Interviewer: An arginine stands out at this site on the DUF3791 domain-containing protein from Lachnospiraceae bacterium, with an antibody Fv's loops gathered around it.

The target sequence is: MKKESYKVIMILLVPKIVNLIMERKGLDEIHACQAFYNSDLYEKLEQEENDLWQLNAEELYGIFDRAKEPDAIPA

The starting Fv is: VH: EVQLVESGGGLVQPGGSLRLSCAASGFGIIAYVIHWVRQAPGKGLEWVAATEPFYGKTTYADSVKGRFTISADTSKNTAYLQMNSLRAEDTAVYYCARSGDTSGSAFDYWGQGTLVTVSS VL: DIQMTQSPSSLSASVGDRVTITCRASQSISDDLAWYQQKPGKAPKLLIYSASSLQSGVPSRFSGSRSGTDFTLTISSLQPEDFATYYCQQYKRGATFGQGTKVEIK

Folding the sequences together gives this model.
Amino acid sequence: MKKESYKVIMILLVPKIVNLIMERKGLDEIHACQAFYNSDLYEKLEQEENDLWQLNAEELYGIFDRAKEPDAIPA
Amino acid sequence: EVQLVESGGGLVQPGGSLRLSCAASGFGIIAYVIHWVRQAPGKGLEWVAATEPFYGKTTYADSVKGRFTISADTSKNTAYLQMNSLRAEDTAVYYCARSGDTSGSAFDYWGQGTLVTVSS
Amino acid sequence: DIQMTQSPSSLSASVGDRVTITCRASQSISDDLAWYQQKPGKAPKLLIYSASSLQSGVPSRFSGSRSGTDFTLTISSLQPEDFATYYCQQYKRGATFGQGTKVEIK
């Protein structure tokens, strides 16, 4: 069932994306999670029908990084 | 294997129109930025346009604004350049290229190019 | 808009020579600069990204460096297959290419 595969893949992908945000944007976990969950990427990614969950973490980070302005500001 | 293949070039009269295609394989164009870059005979590289399918964002060089339209069809994994009101100075080899991976937004993969000749 | 001034326009060198090509940006572009190699009848090939990072599969004799808005591509020991034209390109805002440097082997 797509719903079960989607949930498992998201559990694996989200930590990888958040870690990339932490490393490359210099944010702590709370701010990186906040930036991710408020992003246009997450809005589309949570919509299973968009099939974006089939992309790898680097590709998803690339989409995130190209957003106009991130919501999180480095501490 | 990442690959980009341009098609649709040819001979066209001034004022005419032509549509170029950039068929991508080995990656999904929705996750990247697709560019058109042209090179007039014996000249350097000139960036023409870019599309970022995820955000629906397009940008154009001043020299082509209002005449060229870049688009993408993610279901066909193909980008397009619609060229209208063509001029002699648009004569060039047109390349498509990808950016937006771990190479820091440099253009890491390029197609072979397709020749557009605008001549009476 | 960001202009890239590349020099020299051409050069001739012998196999084994150290070759240096420079680009100057009209304003700060951080490290958002790439170098490409183009051989006649072929598409450009990425050599250097982020000013100094070597693209996978590119020989280590190629290197890039930055000092402020001045960027340098160096070929430490020129080989016959390095006959080509080289372009710098900024990607800080849009994309702008330098005019190119033709490297000819003596």

How do they meet?

Designer: The structures are predictions, and every outcome is computed from their interfaces, not measured. Numbering runs sequentially along each chain, without an antibody scheme. That arginine is target Arg66. It forms a salt bridge with VH Glu52, lies against VH Val33 and Tyr55, and hydrogen-bonds to the backbones of VH Ala31 and Gly100. Nearby, VH Phe54 rests among target Asp40, Leu41, Lys44, Leu52 and Ile63.

Interviewer: What does VH T102R do in CDR-H3?

Designer: It scores about level with the start, which stays in place. Threonine only grazes target Glu58. Arginine grazes Glu58 and target Arg24, without turning its charge into a salt bridge.

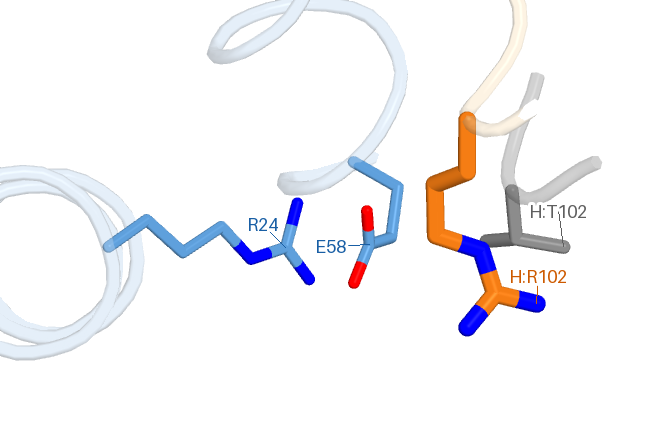
VH T102R beside target Arg24 and Glu58, with the old side chain gray, the new one orange and target residues blue. In every panel, a dashed line is a polar contact in that particular model; only those that persist from model to model count as bonds in the text.

Interviewer: And VH Y32K, in CDR-H1?

Designer: Predicted affinity is lower. Tyrosine lies against target Glu59 and hydrogen-bonds to it. Lysine could in principle pair with that acid, but merely brushes target Arg66. VH Asp101 gains packing against target Gly62, while VH Gly100 loses its backbone bond to Arg66.

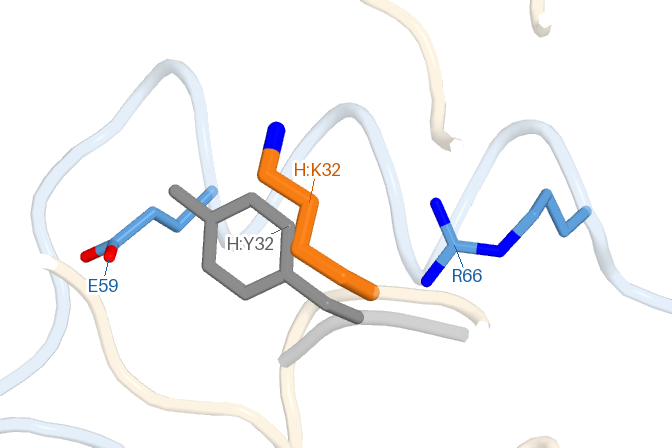
VH Y32K with target Glu59 and Arg66.

Interviewer: How does VH Y55N fare in CDR-H2?

Designer: It comes out behind the start in the prediction. Tyrosine hydrogen-bonds to the backbone of target Ile63 and lies across Ile63, Arg66 and Ala67. Asparagine holds no lasting contact, and the Fv shifts. It can donate hydrogen bonds, but is probably too short here.

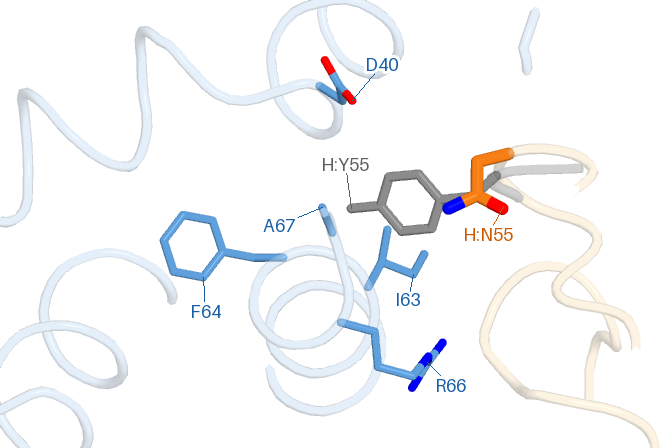
VH Y55N near target Ile63, Arg66 and Ala67.

Interviewer: What about VH Y55I at the same position?

Designer: That variant scores far below the start. The prediction cannot place the Fv reliably, so there are no new contacts to describe. My inference is that hydrophobicity alone cannot replace a long, flat ring tipped with a hydroxyl.

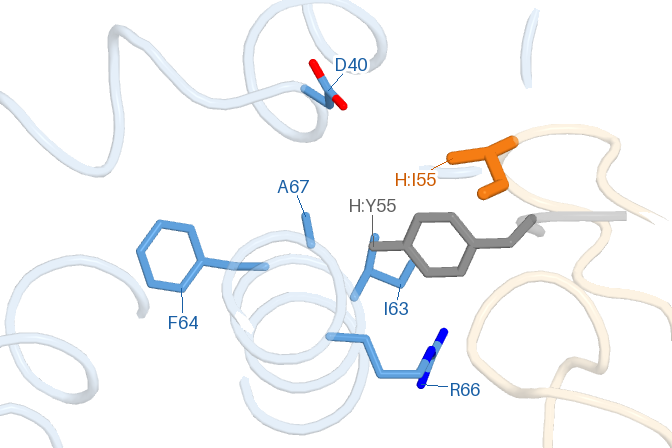
VH Y55I with target Ile63, Arg66 and Ala67.

Interviewer: Back in CDR-H1, what happens with VH F27R?

Designer: Predicted affinity rises, making this the best design so far. Phenylalanine has no consistent partner on the target, whereas arginine forms a salt bridge with target Glu59. A long, positive side chain seems to put an idle position within reach of that acid.

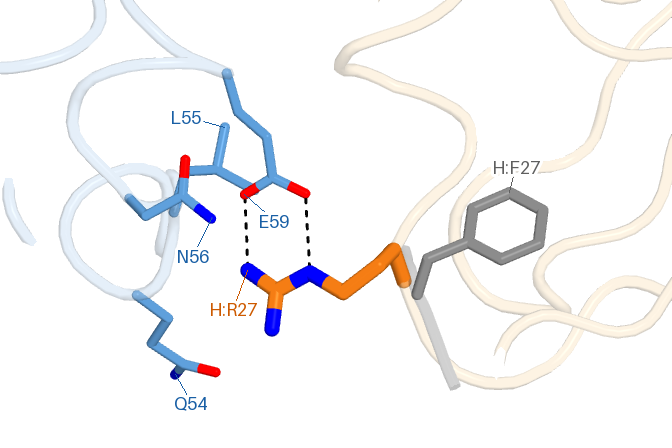
VH F27R near target Gln54, Leu55, Asn56 and Glu59.

Interviewer: From there, what does VH R27Q do?

Designer: It is predicted to weaken binding greatly, so arginine stays. The salt bridge gives way to a glancing contact with target Glu59, and the Fv moves. Glutamine is polar but shorter and neutral, which suggests that arginine contributes through charge and reach.

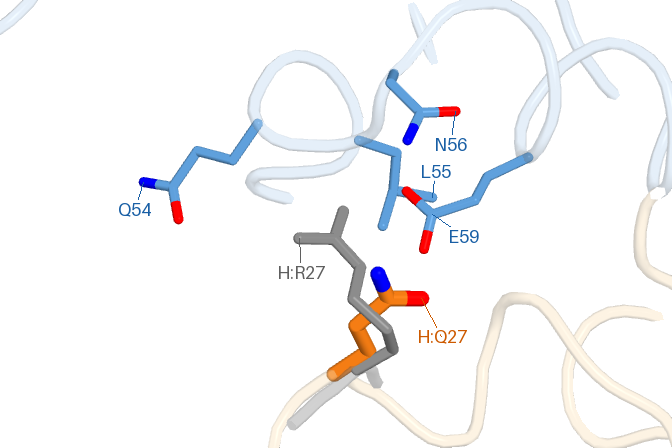
VH R27Q near target Gln54, Leu55, Asn56 and Glu59.

Interviewer: And VH Y55E in CDR-H2?

Designer: Predicted affinity falls steeply, and no dependable arrangement of the complex emerges. Charged glutamate cannot donate tyrosine's hydrogen bond to the backbone of target Ile63. Like asparagine and isoleucine, it also lacks the ring, a plausible common reason for their results.

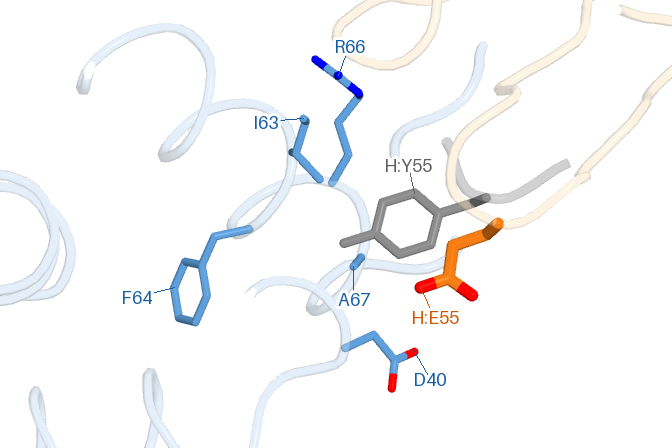
VH Y55E beside target Ile63, Arg66 and Ala67.

Interviewer: VH K57D reverses a charge in that loop. What follows?

Designer: Predicted affinity is essentially unchanged, and the swap is not kept. Lysine has no stable contact in this design, while aspartate forms a salt bridge with target Lys68 and rests against target Ile73. Those added contacts don't explain the tie, though the cost of stripping water from charges can offset their attraction.

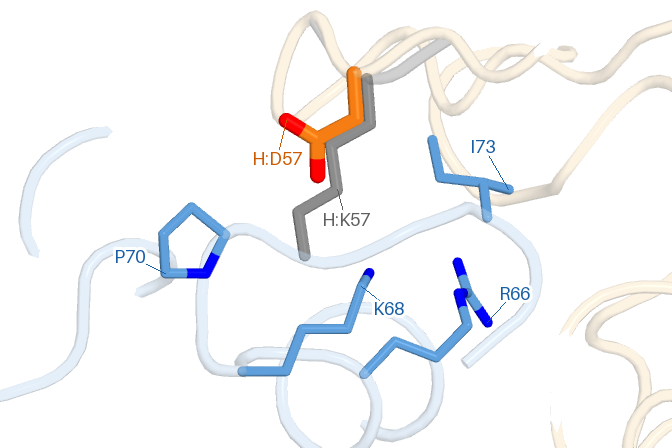
VH K57D with target Arg66, Lys68, Pro70 and Ile73.

Interviewer: What about VL A95S, in CDR-L3?

Designer: It scores on a par with the best design so far, so alanine remains. Neither residue engages the target consistently, leaving the added hydroxyl with no evident partner there.

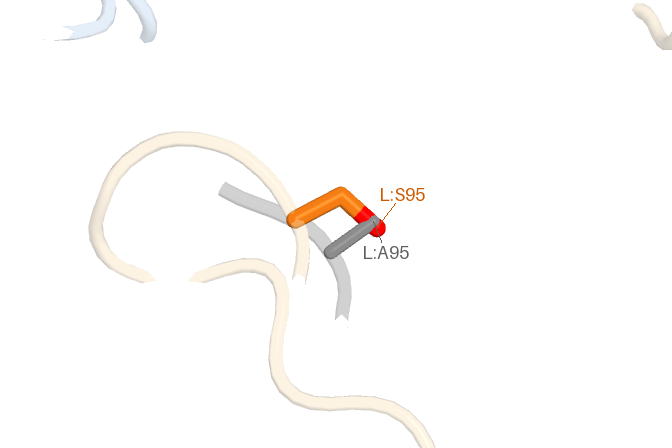
VL A95S, with no target residue close enough to be drawn.

Interviewer: How does VH Y32G do in CDR-H1?

Designer: It comes out far behind in the prediction. Glycine gives up the hydrogen bond and packing with target Glu59 and only skims target Arg66, although VH Arg27 now leans on Glu59. Together with the lysine variant, this suggests that tyrosine's fit against the acid matters. Glycine may also loosen the loop.

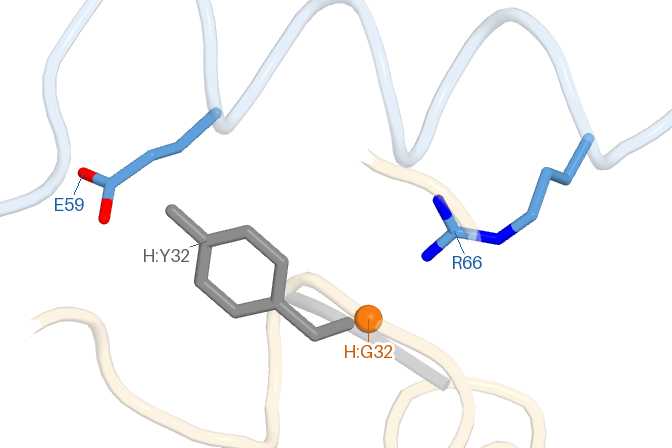
VH Y32G beside target Glu59 and Arg66.

Interviewer: And VH G28K, in the same loop?

Designer: This swap is predicted to strengthen binding and is carried forward with VH Arg27. Glycine makes no regular contact, but lysine hydrogen-bonds to target Gln54 and lies along target Leu55. Its amine tip and hydrocarbon stem seem well matched to that polar and nonpolar pair. Elsewhere, VH Lys57 settles against target Ile73, and VH Ala31 loses its packing with target Ile63.

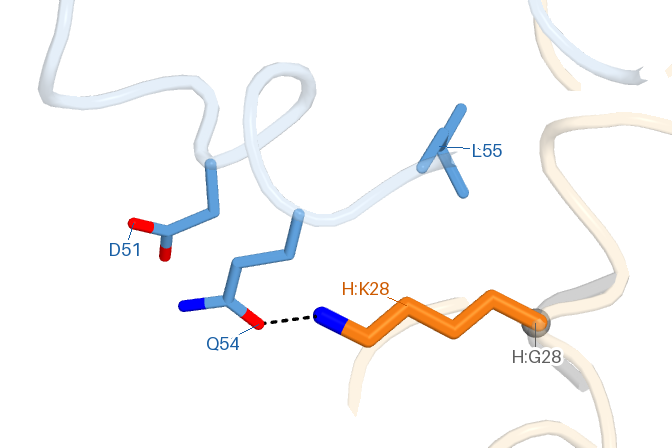
VH G28K with target Asp51, Gln54 and Leu55.

Interviewer: What happens when VH R27G, T59V and A106P come together with VL A95V, across the VH loops and CDR-L3?

Designer: The variant scores below the best design so far and is set aside. VH Gly27 loses the salt bridge to target Glu59, and VH Val59 only brushes target Ile73, where threonine packs. VH position 106 stays out of steady contact, and VL Val95 loses alanine's faint touch on target Ala75. The Fv shifts, with VH Tyr55 gaining packing on target Arg66 and VH Gly100 losing its bond there. The missing salt bridge is a reasonable suspect, but this variant cannot separate the swaps.

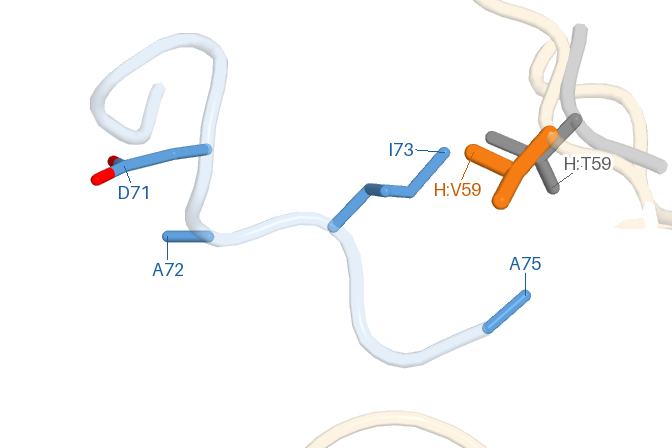
VH T59V near target Asp71, Ala72, Ile73 and Ala75.

Interviewer: What does VH E52D do in CDR-H2?

Designer: Predicted affinity holds about steady, so glutamate stays. The shorter aspartate keeps the salt bridge with target Arg66 but no longer packs against it, while VH Tyr55 picks up packing there. The charge may matter more than the length.

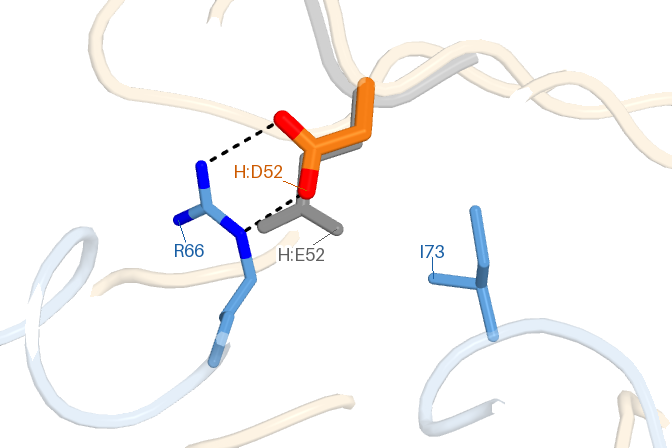
VH E52D with target Arg66 and Ile73.

Interviewer: How about VH A31G and Y32V in CDR-H1, with F54M in CDR-H2 and F107L in CDR-H3?

Designer: Predicted affinity is much lower, and none is kept. VH Gly31 retains the backbone bond to target Arg66 but loses alanine's packing on target Leu55 and Glu59. VH Val32 loses tyrosine's hold on Glu59. VH Met54 covers phenylalanine's patch except for target Leu52, and VH position 107 has no lasting contact either way.

As the Fv repositions, VH Arg27 trades its salt bridge for packing on target Leu55, VH Lys28 leaves target Gln54 and Leu55 for Asp51, and VH Ile30 meets target Asn50. The disruption thus reaches unchanged residues, and no single swap can take the blame.

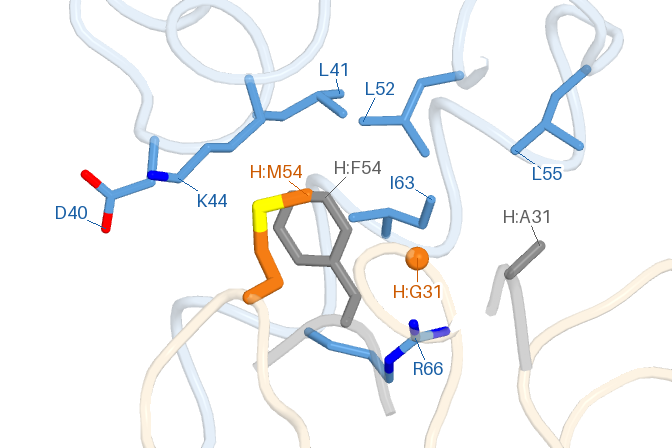
VH F54M and A31G among target Asp40, Leu41, Lys44, Leu52, Leu55, Ile63 and Arg66.

Interviewer: And VH T102V in CDR-H3?

Designer: It roughly ties in the prediction, so threonine remains. Valine is similar in shape and just as marginally in touch with target Glu58. As with arginine, the position seems too peripheral for its chemistry to count.

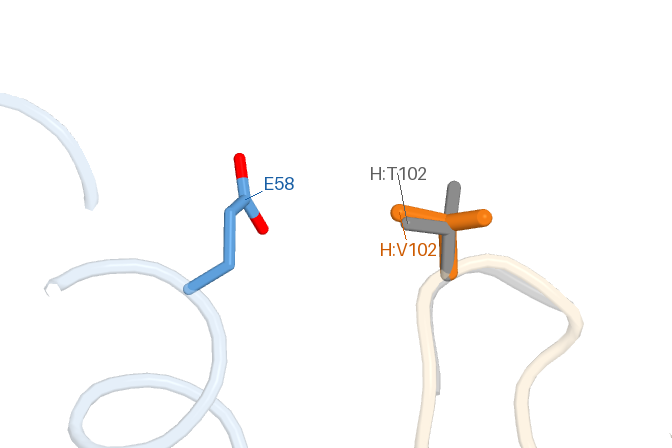
VH T102V beside target Glu58.

Interviewer: What comes of VH E52D, P53V and K57D in CDR-H2, with S105R in CDR-H3?

Designer: That variant comes out ahead in the prediction, and all its swaps are kept. VH Asp52 preserves the salt bridge to target Arg66 without glutamate's packing. VH Val53, like proline, has no regular target contact. VH Asp57 pairs with target Lys68, replacing the contacts lysine has in the preceding best design, a hydrogen bond to the backbone of target Glu69 and packing on Ile73. VH Arg105 forms a salt bridge with target Asp65, where serine has no partner.

VH Tyr55 also gains packing on target Arg66, but VH Gly100 loses its bond there, and VH Asp101 sits near the like charge of target Asp65. Since E52D and K57D each make little difference alone, the latter in an earlier design, the Arg105 bridge is a tempting explanation. However, neither S105R nor P53V appears alone, so the credit belongs to the combination.

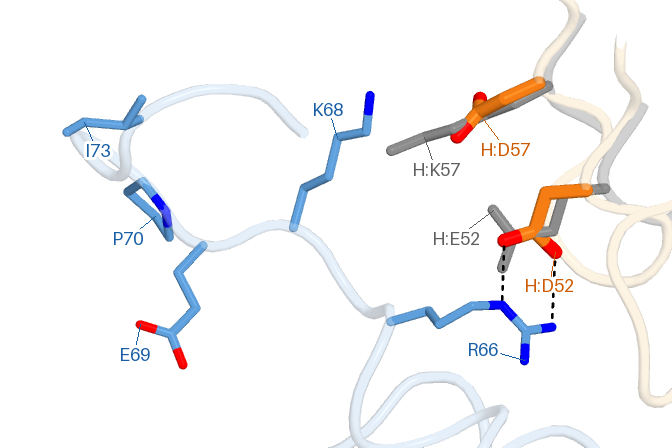
VH E52D and K57D with target Arg66, Lys68, Glu69, Pro70 and Ile73.

Interviewer: Which design is best overall?

Designer: That one, carrying VH F27R, G28K, E52D, P53V, K57D and S105R, with VL unchanged. It scores far above the start, and its interface is predicted with confidence.

Its sequence is: VH: EVQLVESGGGLVQPGGSLRLSCAASGRKIIAYVIHWVRQAPGKGLEWVAATDVFYGDTTYADSVKGRFTISADTSKNTAYLQMNSLRAEDTAVYYCARSGDTSGRAFDYWGQGTLVTVSS VL: DIQMTQSPSSLSASVGDRVTITCRASQSISDDLAWYQQKPGKAPKLLIYSASSLQSGVPSRFSGSRSGTDFTLTISSLQPEDFATYYCQQYKRGATFGQGTKVEIK

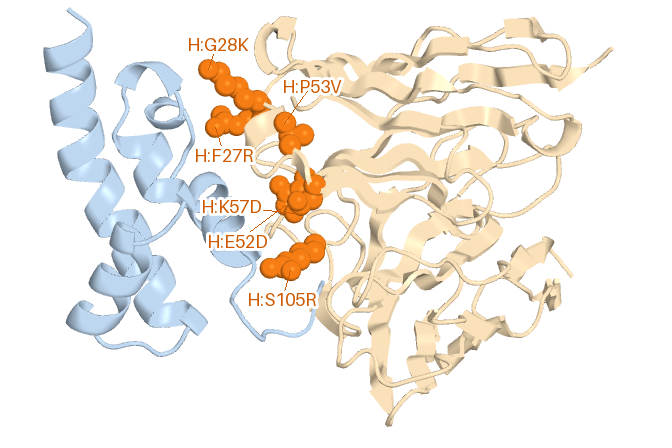
The whole final complex, with the target pale blue, the binder pale orange and side chains that differ from the start as orange spheres.

Interviewer: So what does this target want from a binder?

Designer: The predictions favor a VH interface with aromatic anchors and matching charges around them. In CDR-H1, that means Arg27 and Tyr32 at target Glu59, Lys28 at target Gln54 and Leu55, and nonpolar Ile30, Ala31 and Val33 packed alongside. In CDR-H2, it means Tyr55 reaching the backbone of target Ile63, and either acid at position 52 facing target Arg66. VH Phe54 fills the patch around target Leu41 and Ile63, though its contribution is never isolated. VH Asp57 and Arg105, opposite target Lys68 and Asp65, are favored as part of a set that includes VH Asp52 and Val53.

The predictions argue against replacing VH Tyr32 or Tyr55, or removing the positive charge at VH position 27. They show little to gain from the swaps seen at VH position 102 or VL position 95, and a new salt bridge does not always raise predicted affinity.